Sequence edits to a minibinder against a DksA/TraR zinc finger protein

The target is a zinc finger DksA/TraR C4-type domain-containing protein from the Parcubacteria group.

Target sequence: MPLSKERLDNFKNKLEKEKASLEAELKELNPDKLPDFGSDVDHFDEEADEAEELTTNVSIANAIKERLGDIDSSLRKIGLGTYGNCEECGKEIDMDVLEASPESRLCKNCKHGQKSI

Starting binder sequence: SPNEYYYMSDKEIDKLVEVLKNASDTIIRTLAYQIQKYGYISYIFRNVLIKRVRKKIKDKKIVELVEKILLA

The predicted pose of the binder on its target:
């Protein structure tokens, strides 16, 4: 079912706003290369963990860059008339997925179930 | 799942919750998106994280944002 003009405009505005926010956050990360976002309390502790890996400035910056790429792709698709279709299976992406993350490129099934098989 | 016991400790999950509690909306969305992206490996982690976020974070807007992204 095709997205209405109103919904497309709404998603476009959300994507543009989030792009600006991500670009601003990326700039703020660069001047302070050491600290995690408030989790830097045990530097002499030998505990390496997955939570710390996810919250390092390098990891967050890479995640931001990935999201920016997905946003740019989604904005391009809005201009081409193909926004909202899963890149893997071609089915429409559910509205709850797009409302949570308008830069989503895959439907729920391809994102959660099919990438492991 | 054979390795669900060792994915993340309670201490590690509490560190992540504290980061989410103090982060901007944009960083929260980015972390939640990243966690969802690796969701197969972290399925148990995702559910435990949502439970801990609900318990430890008072700001309902943060809790709702994390839930919206991780459950979509």
């Amino acid at each position: 079912m095709p997205l209405s003009k109103e919904r497309l405009d709404n998603f476009k505005n959300k994507l543009e706003k989030e792009k600006a926010s991500l670009e601003a956050e990326l700039k703020e990360l660069n001047p302070d290369k050491l600290p995690d976002f408030g989790s830097d309390v045990d530097h002499f502790d030998e505990e390496a963990d997955e939570a710390e890996e996810l919250t390092t400035n390098v990891s967050i910056a890479n995640a931001i860059k990935e999201r920016l790429g997905d946003i740019d792709s989604s904005l391009r698709k809005i201009g081409l008339g193909t926004y909202g279709n899963c890149e893997e299976c071609g089915k429409e992406i559910d509205m709850d997925v797009l409302e949570a993350s308008p830069e989503s490129r895959l439907c729920k099934n391809c994102k959660h179930g099919q990438k492991s098989i | 799942s054979p390795n669900e016991y060792y994915y993340m400790s309670d201490k590690e999950i509490d560190k992540l919750v504290e980061v989410l509690k103090n982060a901007s909306d944009t960083i929260i969305r980015t972390l939640a998106y990243q966690i969802q992206k690796y969701g197969y490996i972290s399925y148990i982690f995702r559910n435990v994280l949502i439970k801990r976020v609900r318990k430890k974070i008072k700001d309902k807007k943060i809790v709702e944002l994390v839930e919206k992204i991780l459950l979509a």

All structures and outcomes here are computed predictions, judged at the binding interface rather than measured.

The first variant changes binder glutamine 36 to aspartate, in helix 2, where the glutamine rests against target Lys111. When this edit is introduced, the predicted complex is about as tight as before. Asp36 adds a salt bridge to that lysine, perhaps too exposed to water to count for much. The starting binder remains the parent sequence, the basis for further edits.

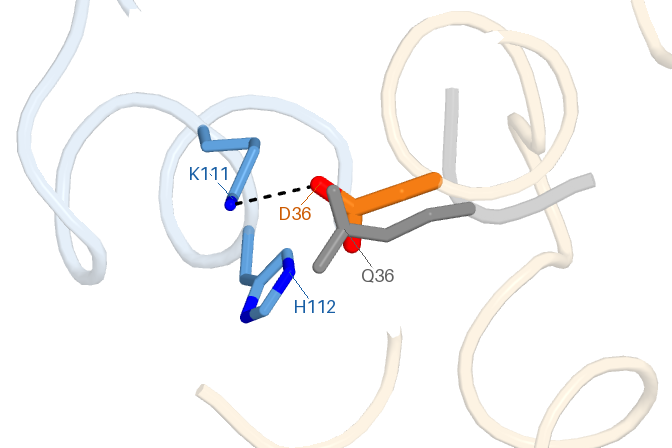
Binder glutamine 36 to aspartate near target Lys111 and His112, with the old side chain gray, the new one orange and target residues blue. In every panel, a dashed line is a polar contact in that particular model; the description keeps to bonds found in a majority of the models.

Next come binder glutamate 12 to histidine and alanine 72 to tryptophan. Glu12 lies against the like-charged target Asp49, while the terminal Ala72 touches target Val97 and His112. If these edits were made, binding would probably be severely compromised. No reliable pose emerges, and both are dropped. A bulky terminus may outweigh any relief of charge repulsion, but the effects cannot be separated.

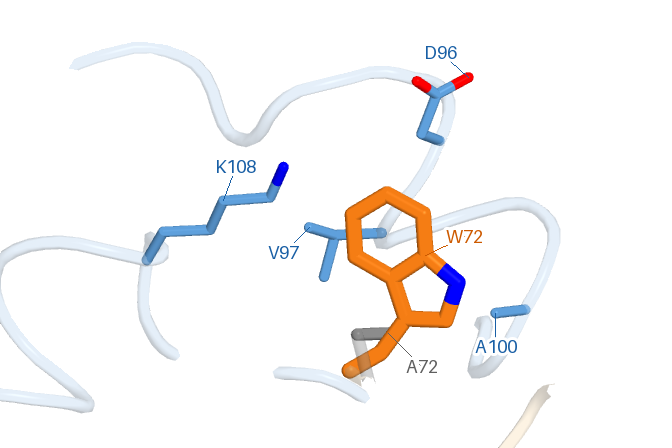
Binder alanine 72 to tryptophan, near target Val97, Ala100 and Lys108.

Binder threonine 26 to serine trims a helix 2 residue lying against target Ser21, Leu22 and Glu25. If the binder undergoes this edit, the complex is expected to form more readily. Ser26 hydrogen bonds to target Glu18 and Ser21, and binder Ile27 gains contact with target Ile60 and Ile64. Losing the methyl group may let the helix settle closer. The edit joins the parent sequence.

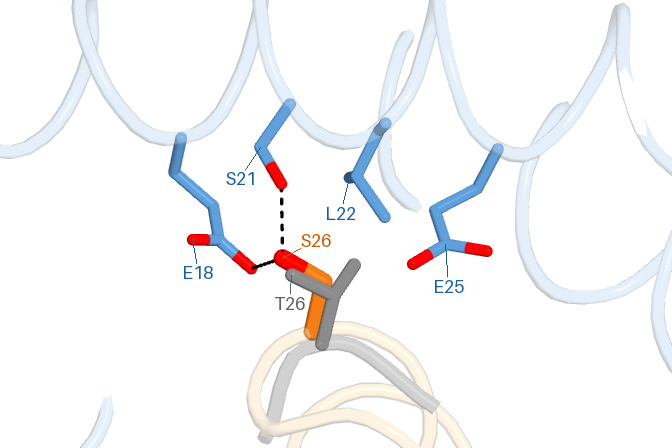
Binder threonine 26 to serine, near target Glu18, Ser21 and Glu25.

Binder leucine 16 to tryptophan is paired with tyrosine 33 to tryptophan. Leu16, in helix 1, touches target Thr55; Tyr33, in helix 2, sits among target Arg67, Ser101 and Glu103 and hydrogen bonds to Asp70. The pair strongly disfavors predicted binding and is set aside. The binder docks differently, with Trp16 lacking a stable partner and Trp33 bonding to target Glu103 instead. Loss of the tyrosine hydroxyl or the added bulk could be responsible.

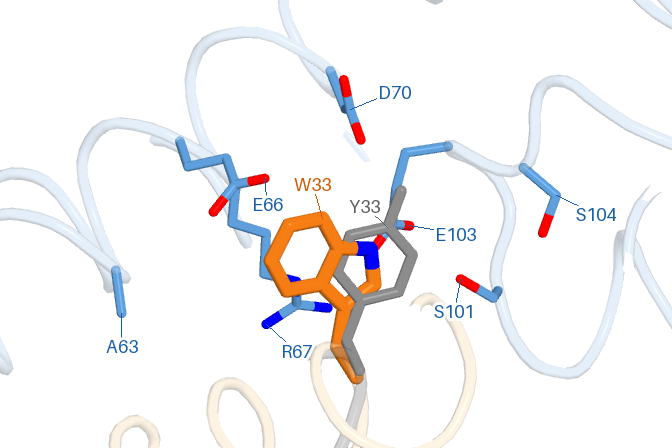
Binder tyrosine 33 to tryptophan, near target Arg67, Asp70 and Glu103.

Another variant changes binder serine 26 to arginine and glutamine 34 to leucine. Ser26 bonds to target Glu18 and Ser21, and Gln34 touches target Ala63. When these edits are introduced, the modelled complex is far weaker, with no dependable pose. Arginine may be too large where serine outperforms threonine, although the leucine could also contribute. Neither is kept.

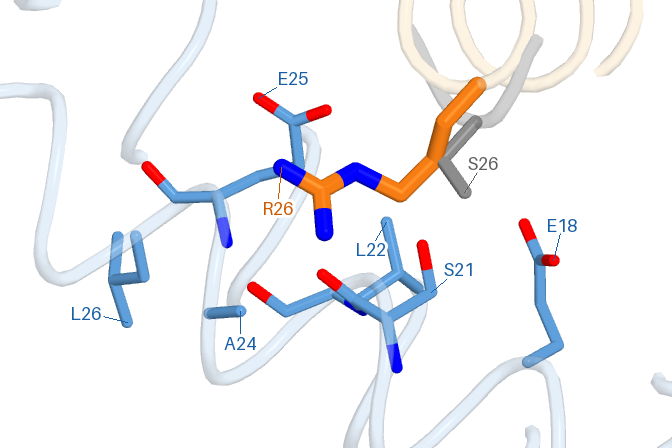
Binder serine 26 to arginine, overlaid on the parent pose near target Glu18, Ser21 and Glu25.

Binder valine 17 to threonine and lysine 51 to arginine alter residues in helices 1 and 3 that have no lasting target contact. With these edits, predicted binding is improved, and both are carried forward. Thr17 only grazes target Ala100, and Arg51 still has no partner. However, the pose shifts: binder Asp10, Asp14 and Ser26 now engage target His112, Lys108 and Glu25 respectively, while binder Val19 and Ser24 lose contacts. Binder Asp25 also leaves the like-charged target Glu18. The benefit seems indirect and cannot be assigned to either edit.

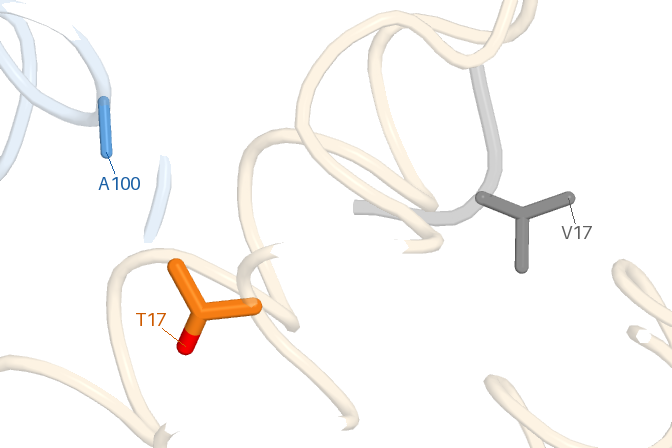
Binder valine 17 to threonine near target Ala100, with the old binder overlaid on the new pose.

Binder phenylalanine 45 to methionine replaces a helix 3 ring resting on target Ser59, Ile60 and Ala63. If the binder undergoes this edit, the complex is predicted to form about as readily. Met45 covers target Thr56, Ser59 and Ile60, suggesting that a nonpolar chain can stand in for the ring. The parent sequence retains phenylalanine.

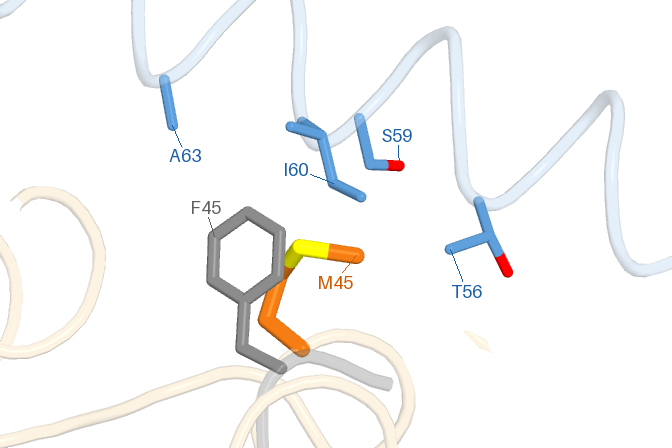
Binder phenylalanine 45 to methionine, near target Thr56, Ser59 and Ile60.

In helix 2, binder isoleucine 27 to leucine accompanies arginine 29 to methionine. Ile27 touches target Glu25 and Ile60; Arg29 forms a salt bridge with target Glu18 and bonds to Ser21, though close to the target's positive Arg67. Together the edits heavily disfavor computed binding and are discarded. No trustworthy pose remains, possibly because the salt bridge is removed or the altered branching fits poorly.

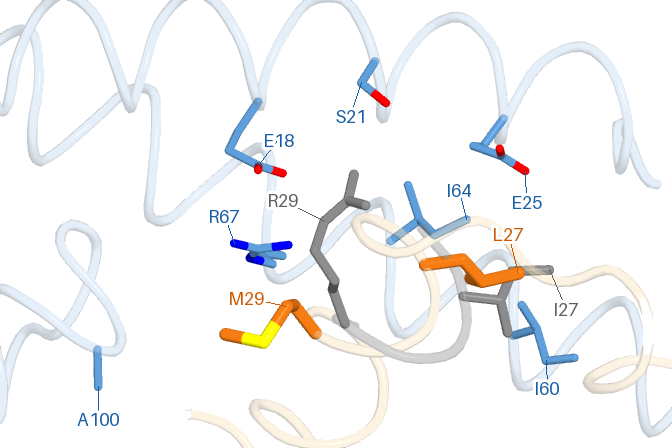
Binder arginine 29 to methionine and isoleucine 27 to leucine, near target Glu18, Glu25 and Ile60.

Binder isoleucine 27 to tyrosine changes only the residue facing target Glu25 and Ile60. When it is introduced, the predicted complex is much weaker. Tyr27 keeps both neighbors and adds target Leu29, so the contacts do not explain the loss. A large ring with a polar tip may fit this space poorly. Isoleucine stays.

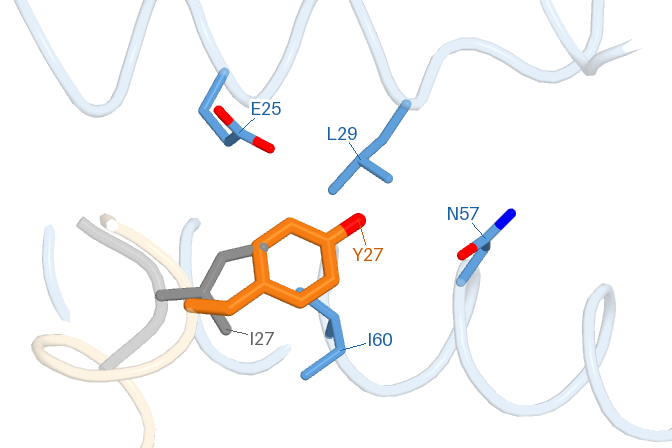
Binder isoleucine 27 to tyrosine, near target Glu25, Leu29 and Ile60.

The next variant combines binder glutamine 34 to glutamate with phenylalanine 45 to glutamine. Gln34 touches target Ala63 and bonds to Glu66, while Phe45 covers target Ser59, Ile60 and Ala63. If these edits were made, binding would be expected to suffer greatly. In a shifted pose, Glu34 merely brushes target Ala63, and Gln45 trades packing for a hydrogen bond to target Ser59. Lost nonpolar contact and repulsion from target Glu66 are both plausible causes. Neither edit is adopted.

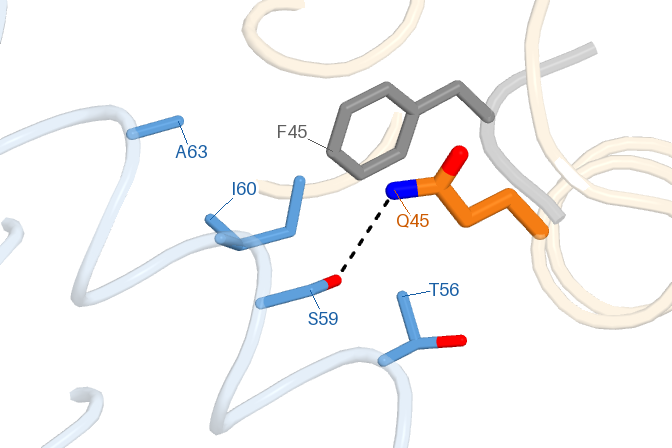
Binder phenylalanine 45 to glutamine, near target Ser59, Ile60 and Ala63.

Binder glutamine 36 to aspartate returns alongside phenylalanine 45 to leucine. Gln36 now makes a backbone hydrogen bond with target Lys111, and Phe45 still covers the patch around target Ile60. If the binder undergoes both edits, the modelled complex forms more readily. Asp36 makes a salt bridge with target Lys111 and a backbone hydrogen bond with His112, while Leu45 lies against target Ser59 and Ile60. Charge pairing and a compact nonpolar fit may both help, though aspartate alone is neutral in the starting binder. Both enter the parent sequence.

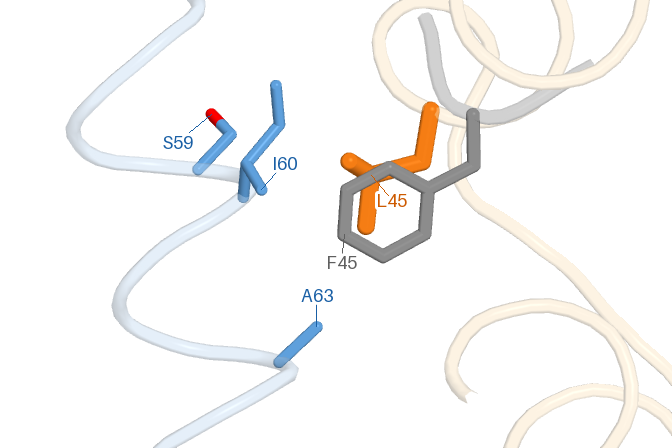
Binder phenylalanine 45 to leucine, near target Ser59, Ile60 and Ala63.

Binder arginine 29 to lysine and leucine 45 to proline alter the salt bridge to target Glu18 and the packing against target Ser59 and Ile60. These edits within the binding region sharply disfavor predicted binding, leave no credible pose and are rejected. Lysine preserves the charge, so disruption of helix 3 by proline is the likelier cause, though unproven.

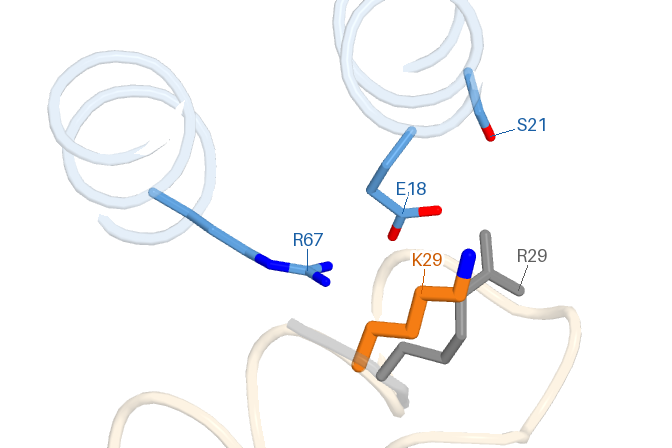
Binder arginine 29 to lysine, overlaid on the parent pose near target Glu18, Ser21 and Arg67.

Binder aspartate 36 to methionine comes with leucine 45 to glutamine. Asp36 engages target Lys111 and His112, and Leu45 meets target Ser59 and Ile60. When both are introduced, the computed complex is far weaker, and the binder cannot be placed reliably. Removing a charge pair and a nonpolar contact together may cost too much. The parent sequence stands.

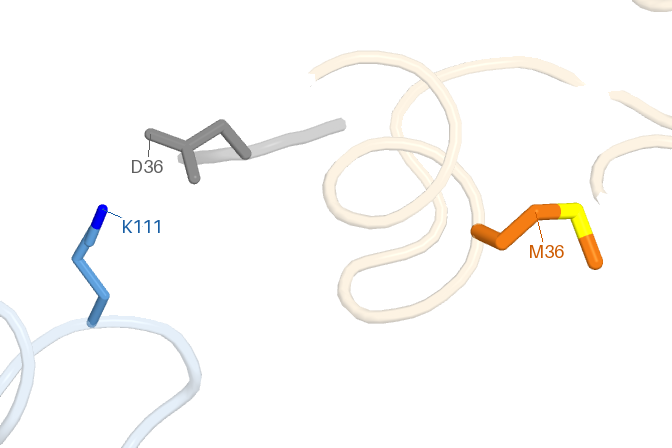
Binder aspartate 36 to methionine, overlaid on the parent pose near target Lys111.

Binder leucine 31 to tryptophan and isoleucine 44 to threonine replace a helix 2 residue grazing target Ala63 and a helix 3 residue resting on target Thr56. If they were made, predicted binding would be badly compromised. Trp31 reaches target Ile60 and Thr44 meets target Glu52, but the pose shifts and binder Leu45 loses target Ile60. The large ring may displace existing packing. Both edits are dropped.

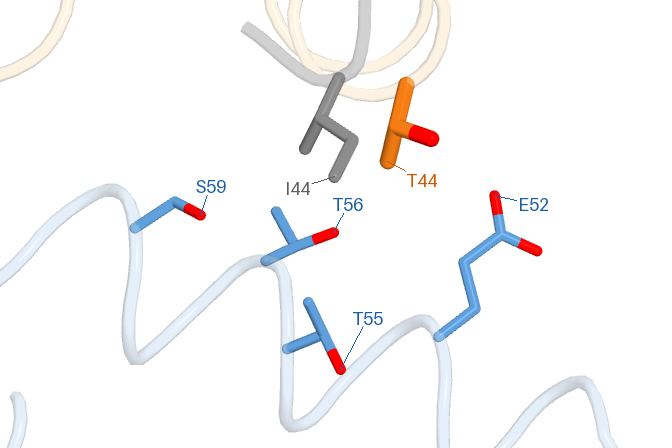
Binder isoleucine 44 to threonine, near target Glu52 and Thr56.

Binder methionine 8 to leucine is combined with tyrosine 38 to asparagine. Met8, in a loop, has no regular target contact, whereas Tyr38 in helix 2 lies against target Glu66 and hydrogen bonds to it. With these edits, the complex is expected to form far less readily. No convincing pose appears; the shorter asparagine may miss that glutamate, though its effect is not isolated. Neither is retained.

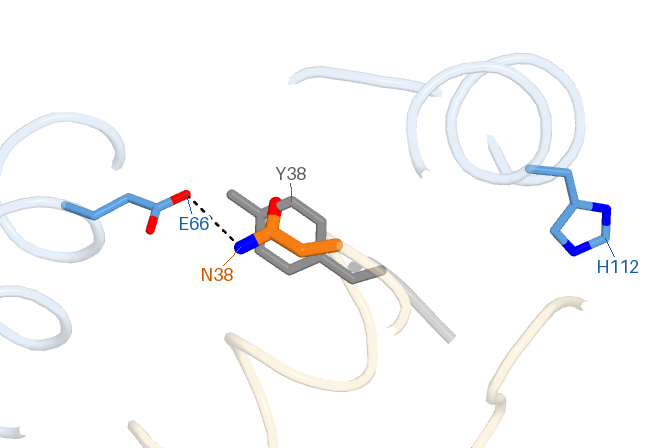
Binder tyrosine 38 to asparagine, near target Glu66 and His112.

Binder aspartate 36 to leucine and lysine 37 to phenylalanine change neighbors in helix 2. Asp36 pairs with target Lys111, and Lys37 with target Glu66 and Asp70. The edits strongly disfavor modelled binding and are not kept. Leu36 only skims target Ser101 and Lys111, Phe37 meets target Leu106, and binder Asp14 loses target Lys108. A new salt bridge from binder Asp10 to target Lys115 apparently cannot replace the lost charge pairs.

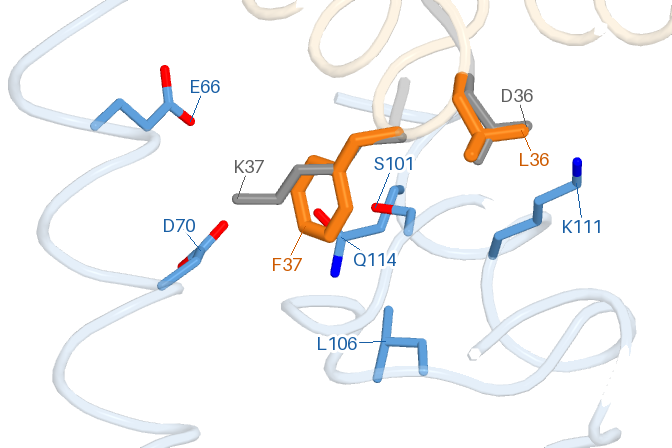
Binder lysine 37 to phenylalanine and aspartate 36 to leucine, near target Glu66, Asp70, Leu106 and Lys111.

Binder tyrosine 33 to asparagine accompanies leucine 45 to phenylalanine. Tyr33 spans target Arg67, Asp70, Ser101 and Glu103, and Leu45 touches target Ser59 and Ile60. When these edits are introduced, the predicted complex is much weaker. Asn33 bonds to target Ser101 and Glu103, but the pose shifts, Phe45 disengages, and salt bridges to target Glu18 and Lys108 disappear. Since earlier parent sequences tolerate Phe45, losing the tyrosine is the likelier cause. Both edits are discarded.

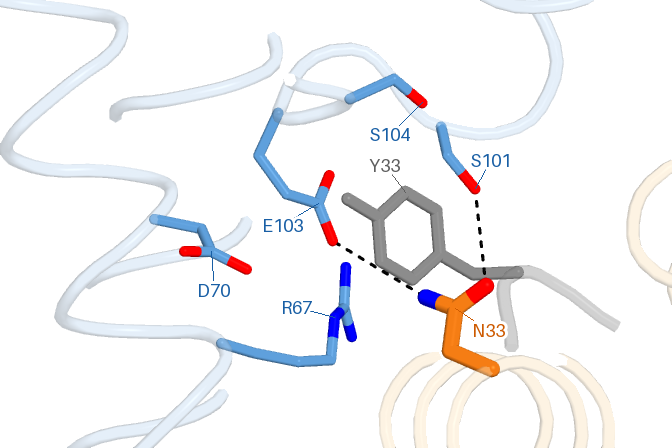
Binder tyrosine 33 to asparagine, near target Arg67, Asp70, Ser101 and Glu103.

Binder isoleucine 13 to tryptophan enlarges a helix 1 residue resting against target His112. If this edit were made, binding would be expected to weaken. Trp13 holds no consistent contact, and binder Asp14 loses its salt bridge to target Lys108, suggesting that the ring unsettles this part of the helix. Isoleucine is retained.

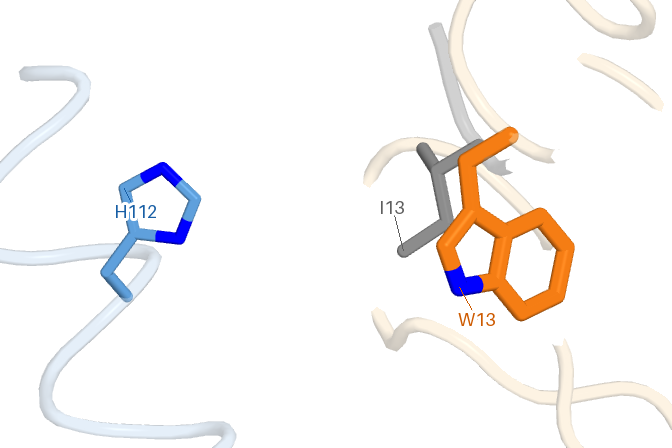
Binder isoleucine 13 to tryptophan, near target His112.

The best design carries valine 17 to threonine, threonine 26 to serine, glutamine 36 to aspartate, phenylalanine 45 to leucine and lysine 51 to arginine. Its interface is confidently modelled, and its predicted binding is far better than that of the starting binder.

Final binder sequence: SPNEYYYMSDKEIDKLTEVLKNASDSIIRTLAYQIDKYGYISYILRNVLIRRVRKKIKDKKIVELVEKILLA

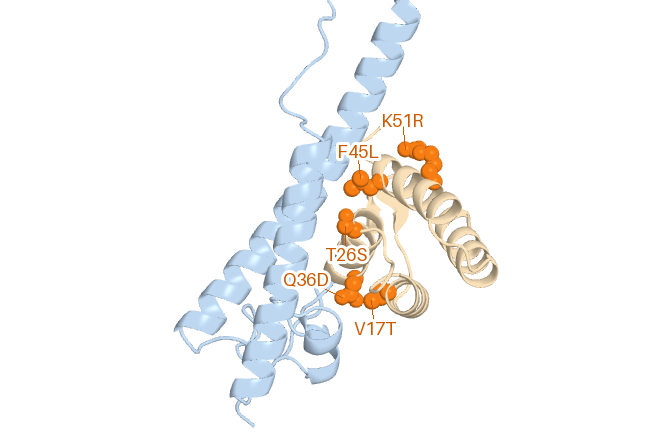
The final complex, with the target pale blue, the binder pale orange and side chains that differ from the start as orange spheres.

The predictions favor an interface carried by binder helix 2, with a nonpolar center surrounded by matched charges. Binder Ile27 and Thr30, joined by Leu45 and Val48 from helix 3, cover target Ile60, Ala63 and Ile64, and binder Ile44 rests on target Thr56. Position 27 prefers isoleucine to tyrosine, and position 45 accepts leucine, phenylalanine or methionine. Single edits also favor a small serine over threonine at 26, and isoleucine over tryptophan at 13.

Around that center, the favored design pairs binder Asp14 with target Lys108, binder Arg29 with target Glu18, binder Asp36 with target Lys111, and binder Lys37 with target Glu66 and Asp70. Binder Tyr33 and Tyr38 supply both packing and hydrogen bonds to target Asp70 and Glu66 respectively. The predictions argue against adding large aromatic rings, replacing these charges with nonpolar groups, shortening the tyrosines, or placing glutamine or proline at 45. Most of those cautions rest on paired edits, so they are less certain for any one position.